The target was a bacterial response regulator receiver protein.

Target sequence: MKKIRILVVDDEPGFTRLLKLVLHRYEIREENDSTRAYETALSFRPDLILMDVIMPGMDGGNLAATCRADGLLRNVPIVFLTAVVSPREASAGTKQIGGFPFLAKPISPEMLERCIEEHLAA

Starting binder sequence: PTLLERIIDEYVRKVRKLAREEGDPTAGAFIIDLIFLMQRFMASPDVTEEATREFIEIAKQEIEKFPPKFAVIMREVHELIVAEGLRERRRRQ

Co-folded model of the target and the binder:
């Protein structure tokens, strides 16, 4: 049985490696260079993309829009991870930024796993 | 909740307070993410010794990237979580 494939786009390589080690039940591809993330998504063909909103080089919103415009990636769920919105601000309103769902940091691994499973096609 | 979980909750409160005082909510959120990752990893029963050594070392390196006031707190948290996690794994073997 093939593992669920998760692409994590975040410019902090230590963080993405720790996340990969924690979530070892998934096949995780780390991408720490936002300017390469689109090409990496095409080659890796993920089941879901976890994406930081703000990264050097290219912001996550532009990257998400680029993926949505691509025929191979348009149906791949994208979930933003952000420290820009406080947990109080996130709980006060809609759980979306630019039409994409997001999780406000800090995020427990359990919450992240639940989010992944909720956004994957049945 | 366990005694360890209660102690870690106090460290999380301390980090949130420091983040407000320093005007650095981004660092605070990242640090709390790191605490959650350490707790989950060290509680995992099915990881190899090699993965454990890699995790412990990378987490230690990430802690040293934080501003000094946060790093002091995080060294304490890292030592506590790692020590308890290793002890728990030995008890189960």
């Amino acid at each position: 049985m093939k593992k669920i494939r998760i692409l994590v786009v975040d410019d902090e390589p230590g963080f993405t490696r720790l996340l990969k080690l924690v979530l070892h039940r998934y096949e995780i591809r780390e991408e720490n260079d936002s300017t390469r993330a689109y090409e990496t998504a095409l080659s890796f063909r993920p089941d879901l993309i976890l994406m930081d909103v703000i990264m050097p080089g290219m912001d996550g919103g532009n990257l998400a829009a680029t993926c949505r415009a691509d025929g191979l990636l348009r149906n791949v769920p994208i979930v933003f991870l952000t420290a820009v919105v406080s947990p109080r601000e996130a709980s006060a309103g809609t759980k979306q930024i630019g039409g994409f769902p997001f999780l406000a940091k800090p995020i427990s691994p359990e919450m992240l796993e639940r989010c992944i499973e909720e956004h994957l096609a049945a | 909740p366990t005694l360890l979980e209660r102690i870690i909750d106090e460290y999380v409160r301390k980090v949130r307070k420091l983040a407000r005082e320093e005007g650095d909510p981004t660092a605070g959120a990242f640090i709390i993410d790191l605490i959650f990752l350490m707790q989950r990893f060290m509680a995992s029963p099915d990881v190899t010794e090699e993965a454990t050594r890699e995790f412990i070392e990378i987490a230690k390196q990430e802690i040293e990237k934080f501003p000094p006031k946060f790093a002091v707190i995080m060294r304490e948290v890292h030592e506590l979580i790692v020590a308890e996690g290793l002890r728990e794994r030995r008890r189960r073997q």

All structures and effects on binding described here came from computation, and none was measured.

## Variant 1: Ala29→Ile

Ala29, in the binder's second helix, rested its methyl group against Lys105 in a loop of the target. Replacing it with isoleucine was predicted to be beneficial compared with the starting design. Ile29 kept that contact and also reached the target's Ala83 and Pro106, although binder Asp33 no longer touched Lys105. The larger, branched side chain probably covered surface that alanine was too short to reach. This variant became the reference, the best design so far and the one on which further replacements were made and judged.

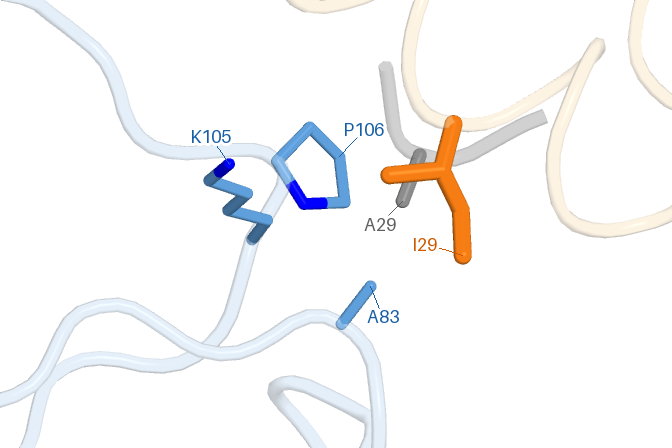
Ala29→Ile, with the old side chain in gray, the new one in orange, and target residues Ala83, Lys105 and Pro106 in blue. In every panel, a dashed line is a polar contact in that particular model; some don't hold up in repeat predictions, and the text doesn't count them.

## Variant 2: Glu62→Gln

In the binder's third helix, Glu62 lay against target Gly14, with its negative charge close to that of target Glu12. The change to glutamine was predicted to be neutral, and the reference stayed as it was. Glutamine, similar in shape but uncharged, kept the Gly14 contact and removed the pairing of like charges. That repulsion may have cost little, as often happens when flexible side chains are exposed to water.

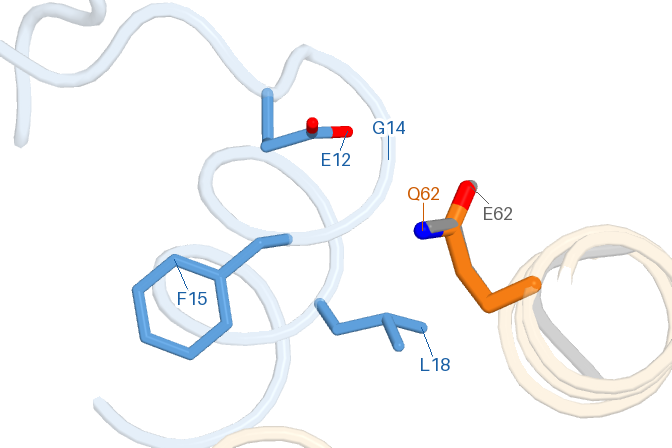
Glu62→Gln, shown with target residues Glu12, Gly14, Phe15 and Leu18.

## Variant 3: Leu37→Lys

Leu37 of the binder's second helix sat against a hydrophobic patch formed by the target's Phe15, Leu19 and Val22. Lysine here was predicted to be strongly deleterious and was not kept. The variant could not be placed reliably on the target, so its contacts were unknown. A likely cause was the cost of stripping water from a charged amino group and setting it among nonpolar side chains that offered nothing in return.

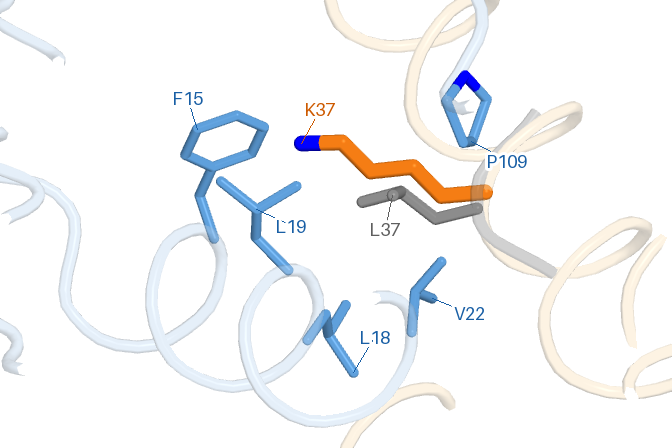
Leu37→Lys, laid onto the reference's pose, with target residues Phe15, Leu18, Leu19, Val22 and Pro109.

## Variant 4: Asp33→Thr

Binder Asp33, one helical turn from Leu37, touched target Pro106 and formed a hydrogen bond to the backbone of target Ile107. The prediction for threonine was beneficial, and Thr33 joined Ile29 in the reference. The hydrogen bond survived, while the side chain now leaned on target Phe15 instead of Pro106. Nearby, binder Leu37 lost its contact with target Leu19. Threonine carries both a hydroxyl and a methyl group, so it plausibly suited a spot between polar backbone and an aromatic ring better than a charged carboxylate did.

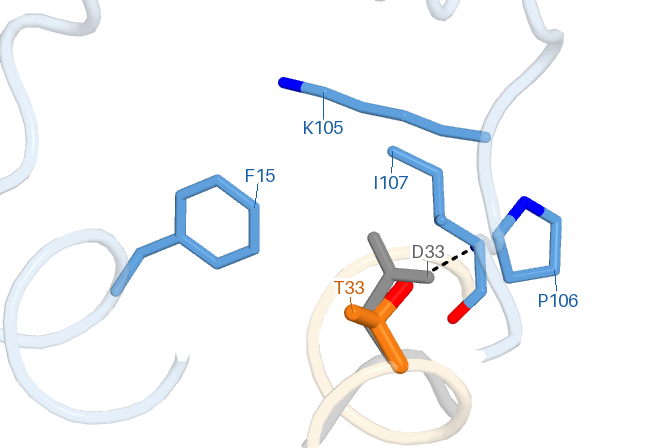
Asp33→Thr beside target residues Phe15, Lys105, Pro106 and Ile107.

## Variant 5: Ser44→Asp

Ser44, in the loop after the binder's second helix, only grazed target His24. Aspartate in its place was predicted to be beneficial. Asp44 formed a hydrogen bond to the histidine, probably because its carboxylate reached farther than the serine hydroxyl and made a good acceptor. The replacement was carried forward, giving a reference with Ile29, Thr33 and Asp44.

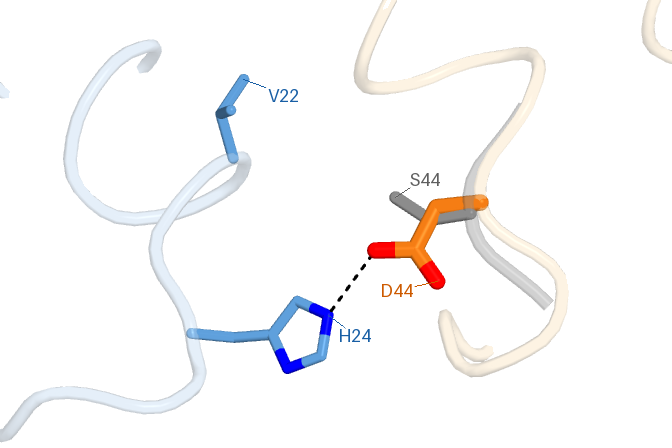
Ser44→Asp with the target's Val22 and His24.

## Variant 6: Arg40→Gln

Arg40, in the binder's second helix, did two jobs: it lay along the target's Val22 and Pro109, and it formed salt bridges with the target's Glu110 and Glu113. Exchanging it for glutamine was predicted to be deleterious, so the arginine stayed. Gln40 still touched Val22 and Pro109, but the salt bridges were gone. Because the packing partners were unchanged, the missing positive charge was the likeliest explanation.

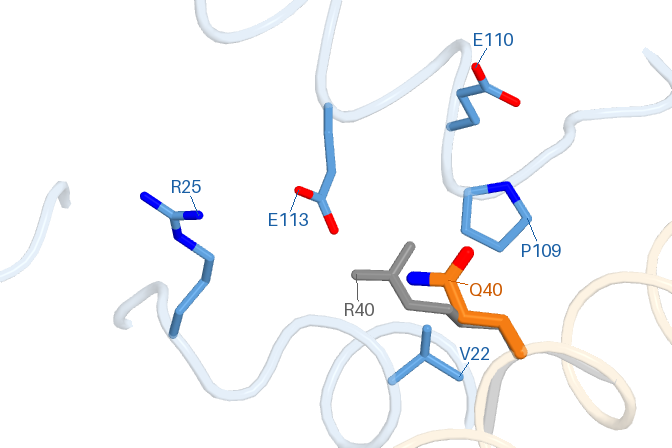
Arg40→Gln among target residues Val22, Arg25, Pro109, Glu110 and Glu113.

## Variant 7: Arg40→Glu

The same binder arginine, with its nonpolar contacts and its salt bridges to target Glu110 and Glu113, was next replaced by glutamate. The predicted effect was deleterious, and the reference was unchanged. Like glutamine, Glu40 retained the contacts with target Val22 and Pro109 but could not pair with the acidic residues. Repulsion may have contributed, although loss of the salt bridges was enough to account for both results.

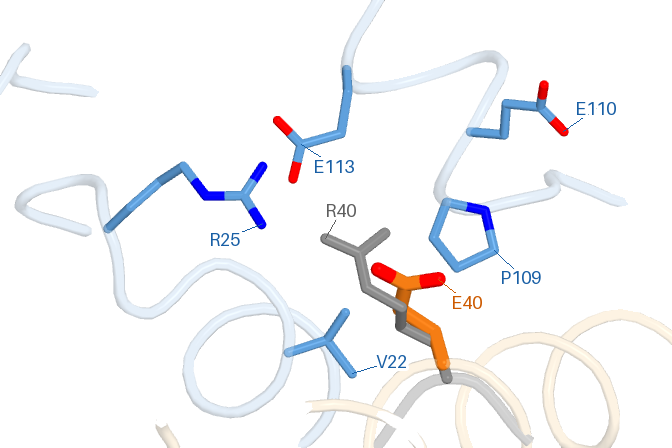
Arg40→Glu, shown with the target's Val22, Arg25, Pro109, Glu110 and Glu113.

## Variant 8: Phe55→Glu

From the binder's third helix, Phe55 pressed its ring against Leu18, Leu21 and Val22 on a target helix. Glutamate at this position was predicted to be strongly deleterious and was discarded. No dependable bound arrangement emerged for the variant. It probably paid twice, giving up a broad hydrophobic surface and bringing a charge to aliphatic side chains that could not stabilize it.

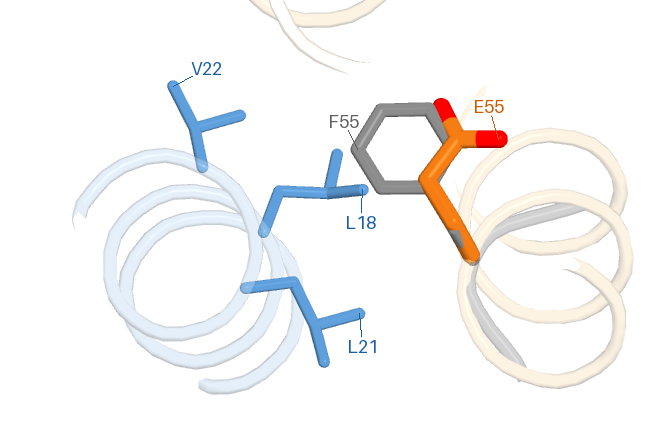
Phe55→Glu with target residues Leu18, Leu21 and Val22.

## Variant 9: Phe36→Asn

Phe36, in the binder's second helix, covered the target loop at Pro106, Ile107 and Ser108. Its replacement by asparagine came out as neutral in the prediction, and the reference kept phenylalanine. Asn36 touched Ser108 and made a hydrogen bond to the backbone of Ile107. The new bond may have offset the lost packing, or the ring may have contributed little to begin with. A loop with accessible backbone can offer a polar side chain partners that a patch of leucines cannot.

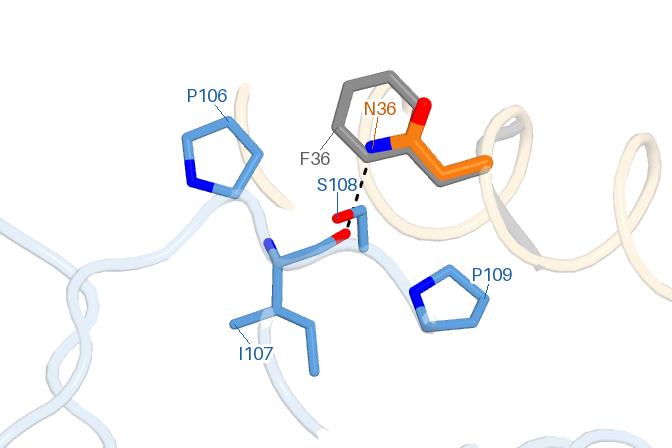
Phe36→Asn alongside target residues Pro106, Ile107, Ser108 and Pro109.

## Variant 10: His78→Phe

His78 belonged to the binder's fourth helix and had no consistent contact with the target. Phenylalanine there was predicted to be neutral and was not adopted. The new ring did not engage the target either, which presumably explained why making this position more hydrophobic changed so little.

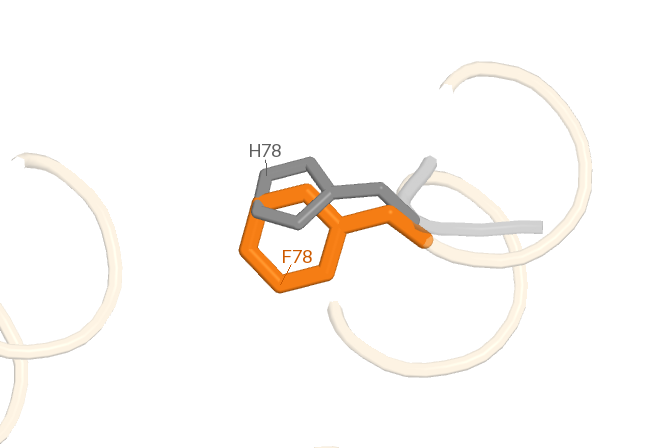
His78→Phe, with no target residue near enough to be drawn.

## Variant 11: Arg40→Trp

Tryptophan was tried in place of binder Arg40, which rested on target Val22 and Pro109 and paired with target Glu110 and Glu113. This replacement was predicted to be deleterious, leaving the reference as it was. Trp40 spread across the target's Val22, Leu23, Pro109, Leu112 and Glu113, and binder Thr33 gained a contact with target Pro106. The wider footprint apparently did not make up for the salt bridges, whose loss was common to glutamine, glutamate and tryptophan.

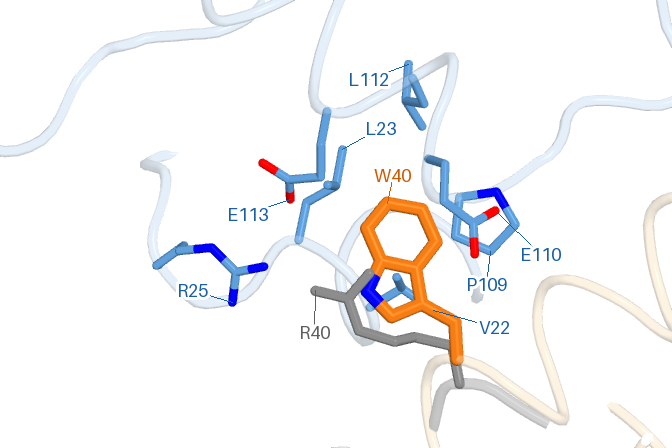
Arg40→Trp amid target residues including Val22, Leu23, Pro109, Glu110, Leu112 and Glu113.

## Variant 12: Phe41→Val

Phe41, late in the binder's second helix, lay against the target's Leu21 and Val22. Shortening it to valine had a deleterious predicted effect, and phenylalanine was retained. Val41 merely brushed Val22. Elsewhere, binder Leu37 traded target Phe15 for Leu18, and binder Glu62 was no longer close to target Glu12, hinting at a shift in the interface. Valine is hydrophobic too, but it seemed to lack the reach needed to cover this surface.

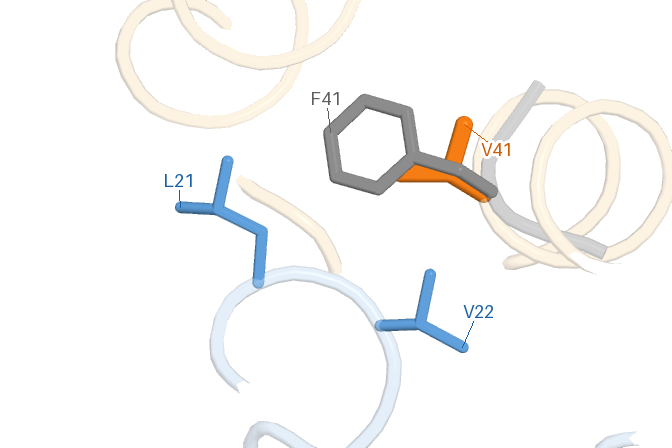
Phe41→Val next to the target's Leu21 and Val22.

## Variant 13: Glu62→Thr

Binder Glu62, which touched target Gly14 and sat near the like charge of target Glu12, was changed to threonine. The result was predicted to be neutral, so the reference stood. Thr62 made only glancing contact with the target's Gly14 and Leu18. Target Glu12 gained a salt bridge with binder Lys65 and a contact with binder Phe30, while binder Leu37 reached Leu18. These additions brought no clear net gain. Together with the glutamine variant, this suggested that little depended on the side chain at position 62.

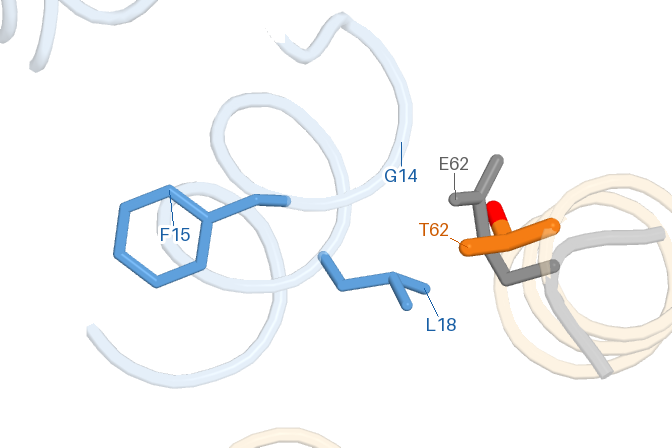
Glu62→Thr with target residues Gly14, Phe15 and Leu18.

## Variant 14: Phe36→Tyr

Tyrosine added a hydroxyl to binder Phe36, the ring lying over the target's Pro106, Ile107 and Ser108. The addition was predicted to be neutral and was not carried forward. Tyr36 kept only the Ser108 contact. Since both tyrosine and asparagine gave up some packing without an evident penalty, the exact fit of this ring was probably a minor part of the interface.

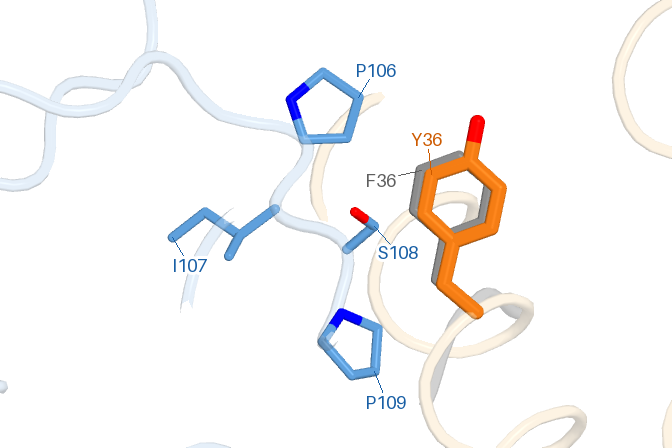
Phe36→Tyr beside the target's Pro106, Ile107, Ser108 and Pro109.

## Variant 15: Ile32→Tyr

Ile32, in the binder's second helix, leaned on target Pro106. Putting tyrosine there was predicted to be strongly deleterious, and isoleucine remained in the reference. Tyr32 still touched Pro106, so the contacts did not explain the large loss. One possibility was that the long, rigid ring fitted poorly in a space suited to a compact aliphatic side chain.

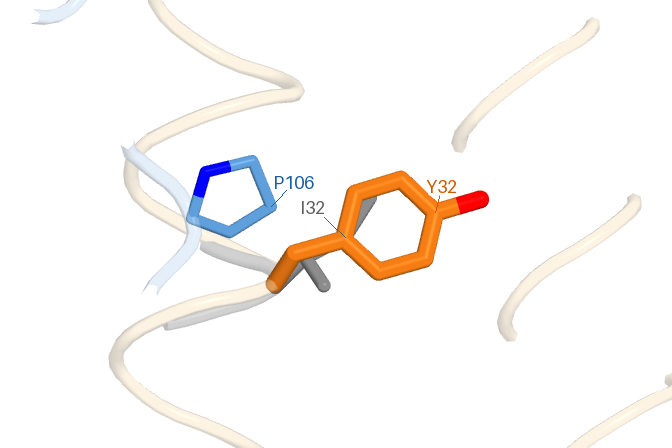
Ile32→Tyr with target residue Pro106.

## Variant 16: Asp44→Ala

Asp44, in the binder loop, held a hydrogen bond to target His24. Trimming it to alanine was predicted to be deleterious, and the aspartate was kept. Ala44 had no lasting contact with the target. Binder Asp46 instead touched His24 and hydrogen-bonded to it, but apparently did not compensate. With both serine and alanine faring worse than aspartate, position 44 seemed the better place from which to engage the histidine.

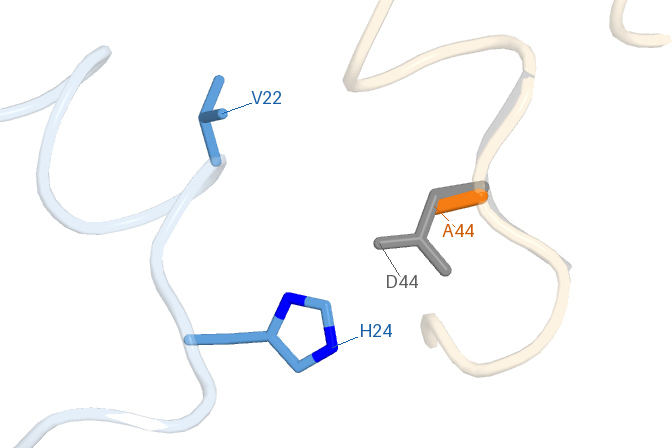
Asp44→Ala, shown with target residues Val22 and His24.

## Variant 17: Phe55→Tyr

Binder Phe55, seated on the target's Leu18, Leu21 and Val22, was replaced by tyrosine. The predicted effect was strongly deleterious, and the reference did not change. Tyr55 kept Leu18 but lost Leu21 and Val22, while binder Phe30 gained a contact with target Glu12. A hydroxyl needs both room and a hydrogen-bond partner, and this patch probably offered neither. As with glutamate, a polar group was poorly tolerated here, although the same added hydroxyl had been neutral at position 36.

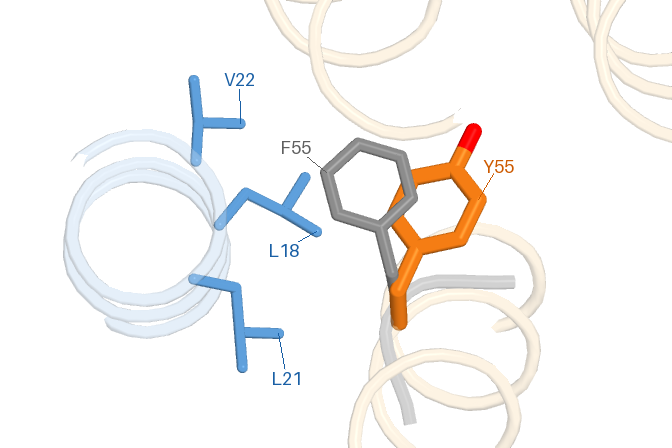
Phe55→Tyr among the target's Leu18, Leu21 and Val22.

## Variant 18: Phe30→Asp

Phe30, in the binder's second helix, had rested on target Phe15 in the starting design, but in the reference it only skimmed target Lys105. Aspartate was predicted to be beneficial here, and this variant became the reference. Asp30 made no persistent contact with the target, though binder Glu54 gained packing against target Arg17. The contacts gave no clear reason for the improvement. Removing an underused ring may have let the helices settle, or the negative charge may have been attracted to Lys105 from a distance.

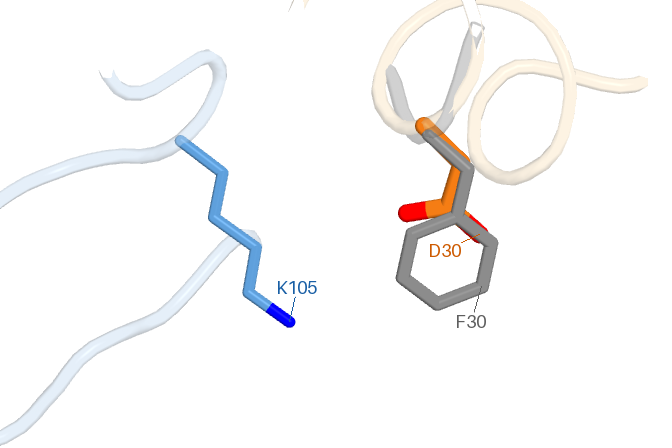
Phe30→Asp with target residue Lys105.

## Variant 19: Phe41→Tyr

Binder Phe41, whose ring met the target's Leu21 and Val22, was changed to tyrosine. This was predicted to be deleterious and was not retained. Tyr41 kept both partners and binder Asp44 gained packing against target His24, but binder Glu54 lost its packing against target Arg17. The hydroxyl may have been awkward to accommodate beside nonpolar residues. Taken with the valine result, this suggested that the position needed both the size and the nonpolar character of phenylalanine.

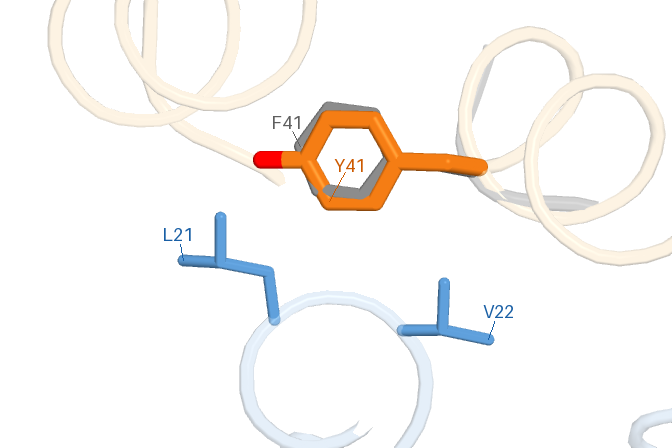
Phe41→Tyr alongside target residues Leu21 and Val22.

## The best design

The best design overall carried Ala29→Ile + Phe30→Asp + Asp33→Thr + Ser44→Asp. Together these replacements were predicted to be strongly beneficial relative to the starting design, and the interface was modelled with confidence.

Final binder sequence: PTLLERIIDEYVRKVRKLAREEGDPTAGIDIITLIFLMQRFMADPDVTEEATREFIEIAKQEIEKFPPKFAVIMREVHELIVAEGLRERRRRQ

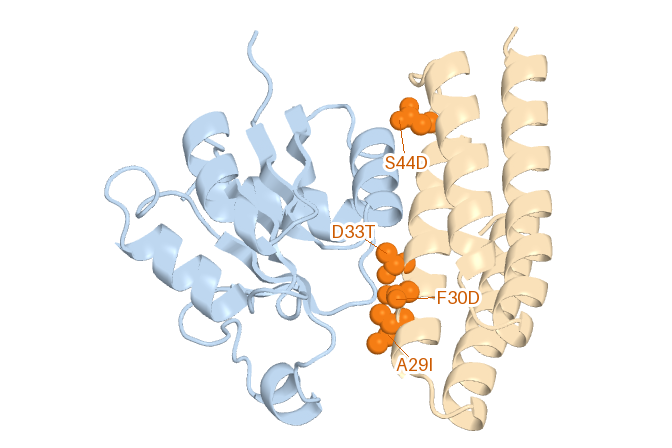
The whole final complex, with the target in pale blue, the binder in pale orange, and the side chains that differ from the start as orange spheres.

## What this target wants from a binder

The predictions favored a hydrophobic center, with binder Leu37, Phe41 and Phe55 covering the target's Phe15, Leu18, Leu21 and Val22. They weighed heavily against lysine at 37 and against glutamate or even tyrosine at 55, and less heavily against a smaller or hydroxyl-bearing side chain at 41. Binder Ile58 and Glu54 also met this target helix, the latter through a salt bridge with Arg17, but neither was varied.

Along the target loop from Lys105 to Ile107, the predictions favored compact, branched binder residues: isoleucine at 29 and 32, and threonine at 33 to bond with the backbone. Tyrosine at 32 was a replacement to avoid. Charged binder residues were favored where they had specific partners, with Arg40 facing target Glu110 and Glu113 and Asp44 facing target His24. Extra packing did not substitute for the arginine's charge.

Aspartate was preferred to phenylalanine at binder position 30, for reasons that remained uncertain. Positions 36, 62 and 78 tolerated the replacements tried, and appeared to offer the most freedom for change at little cost in predicted binding.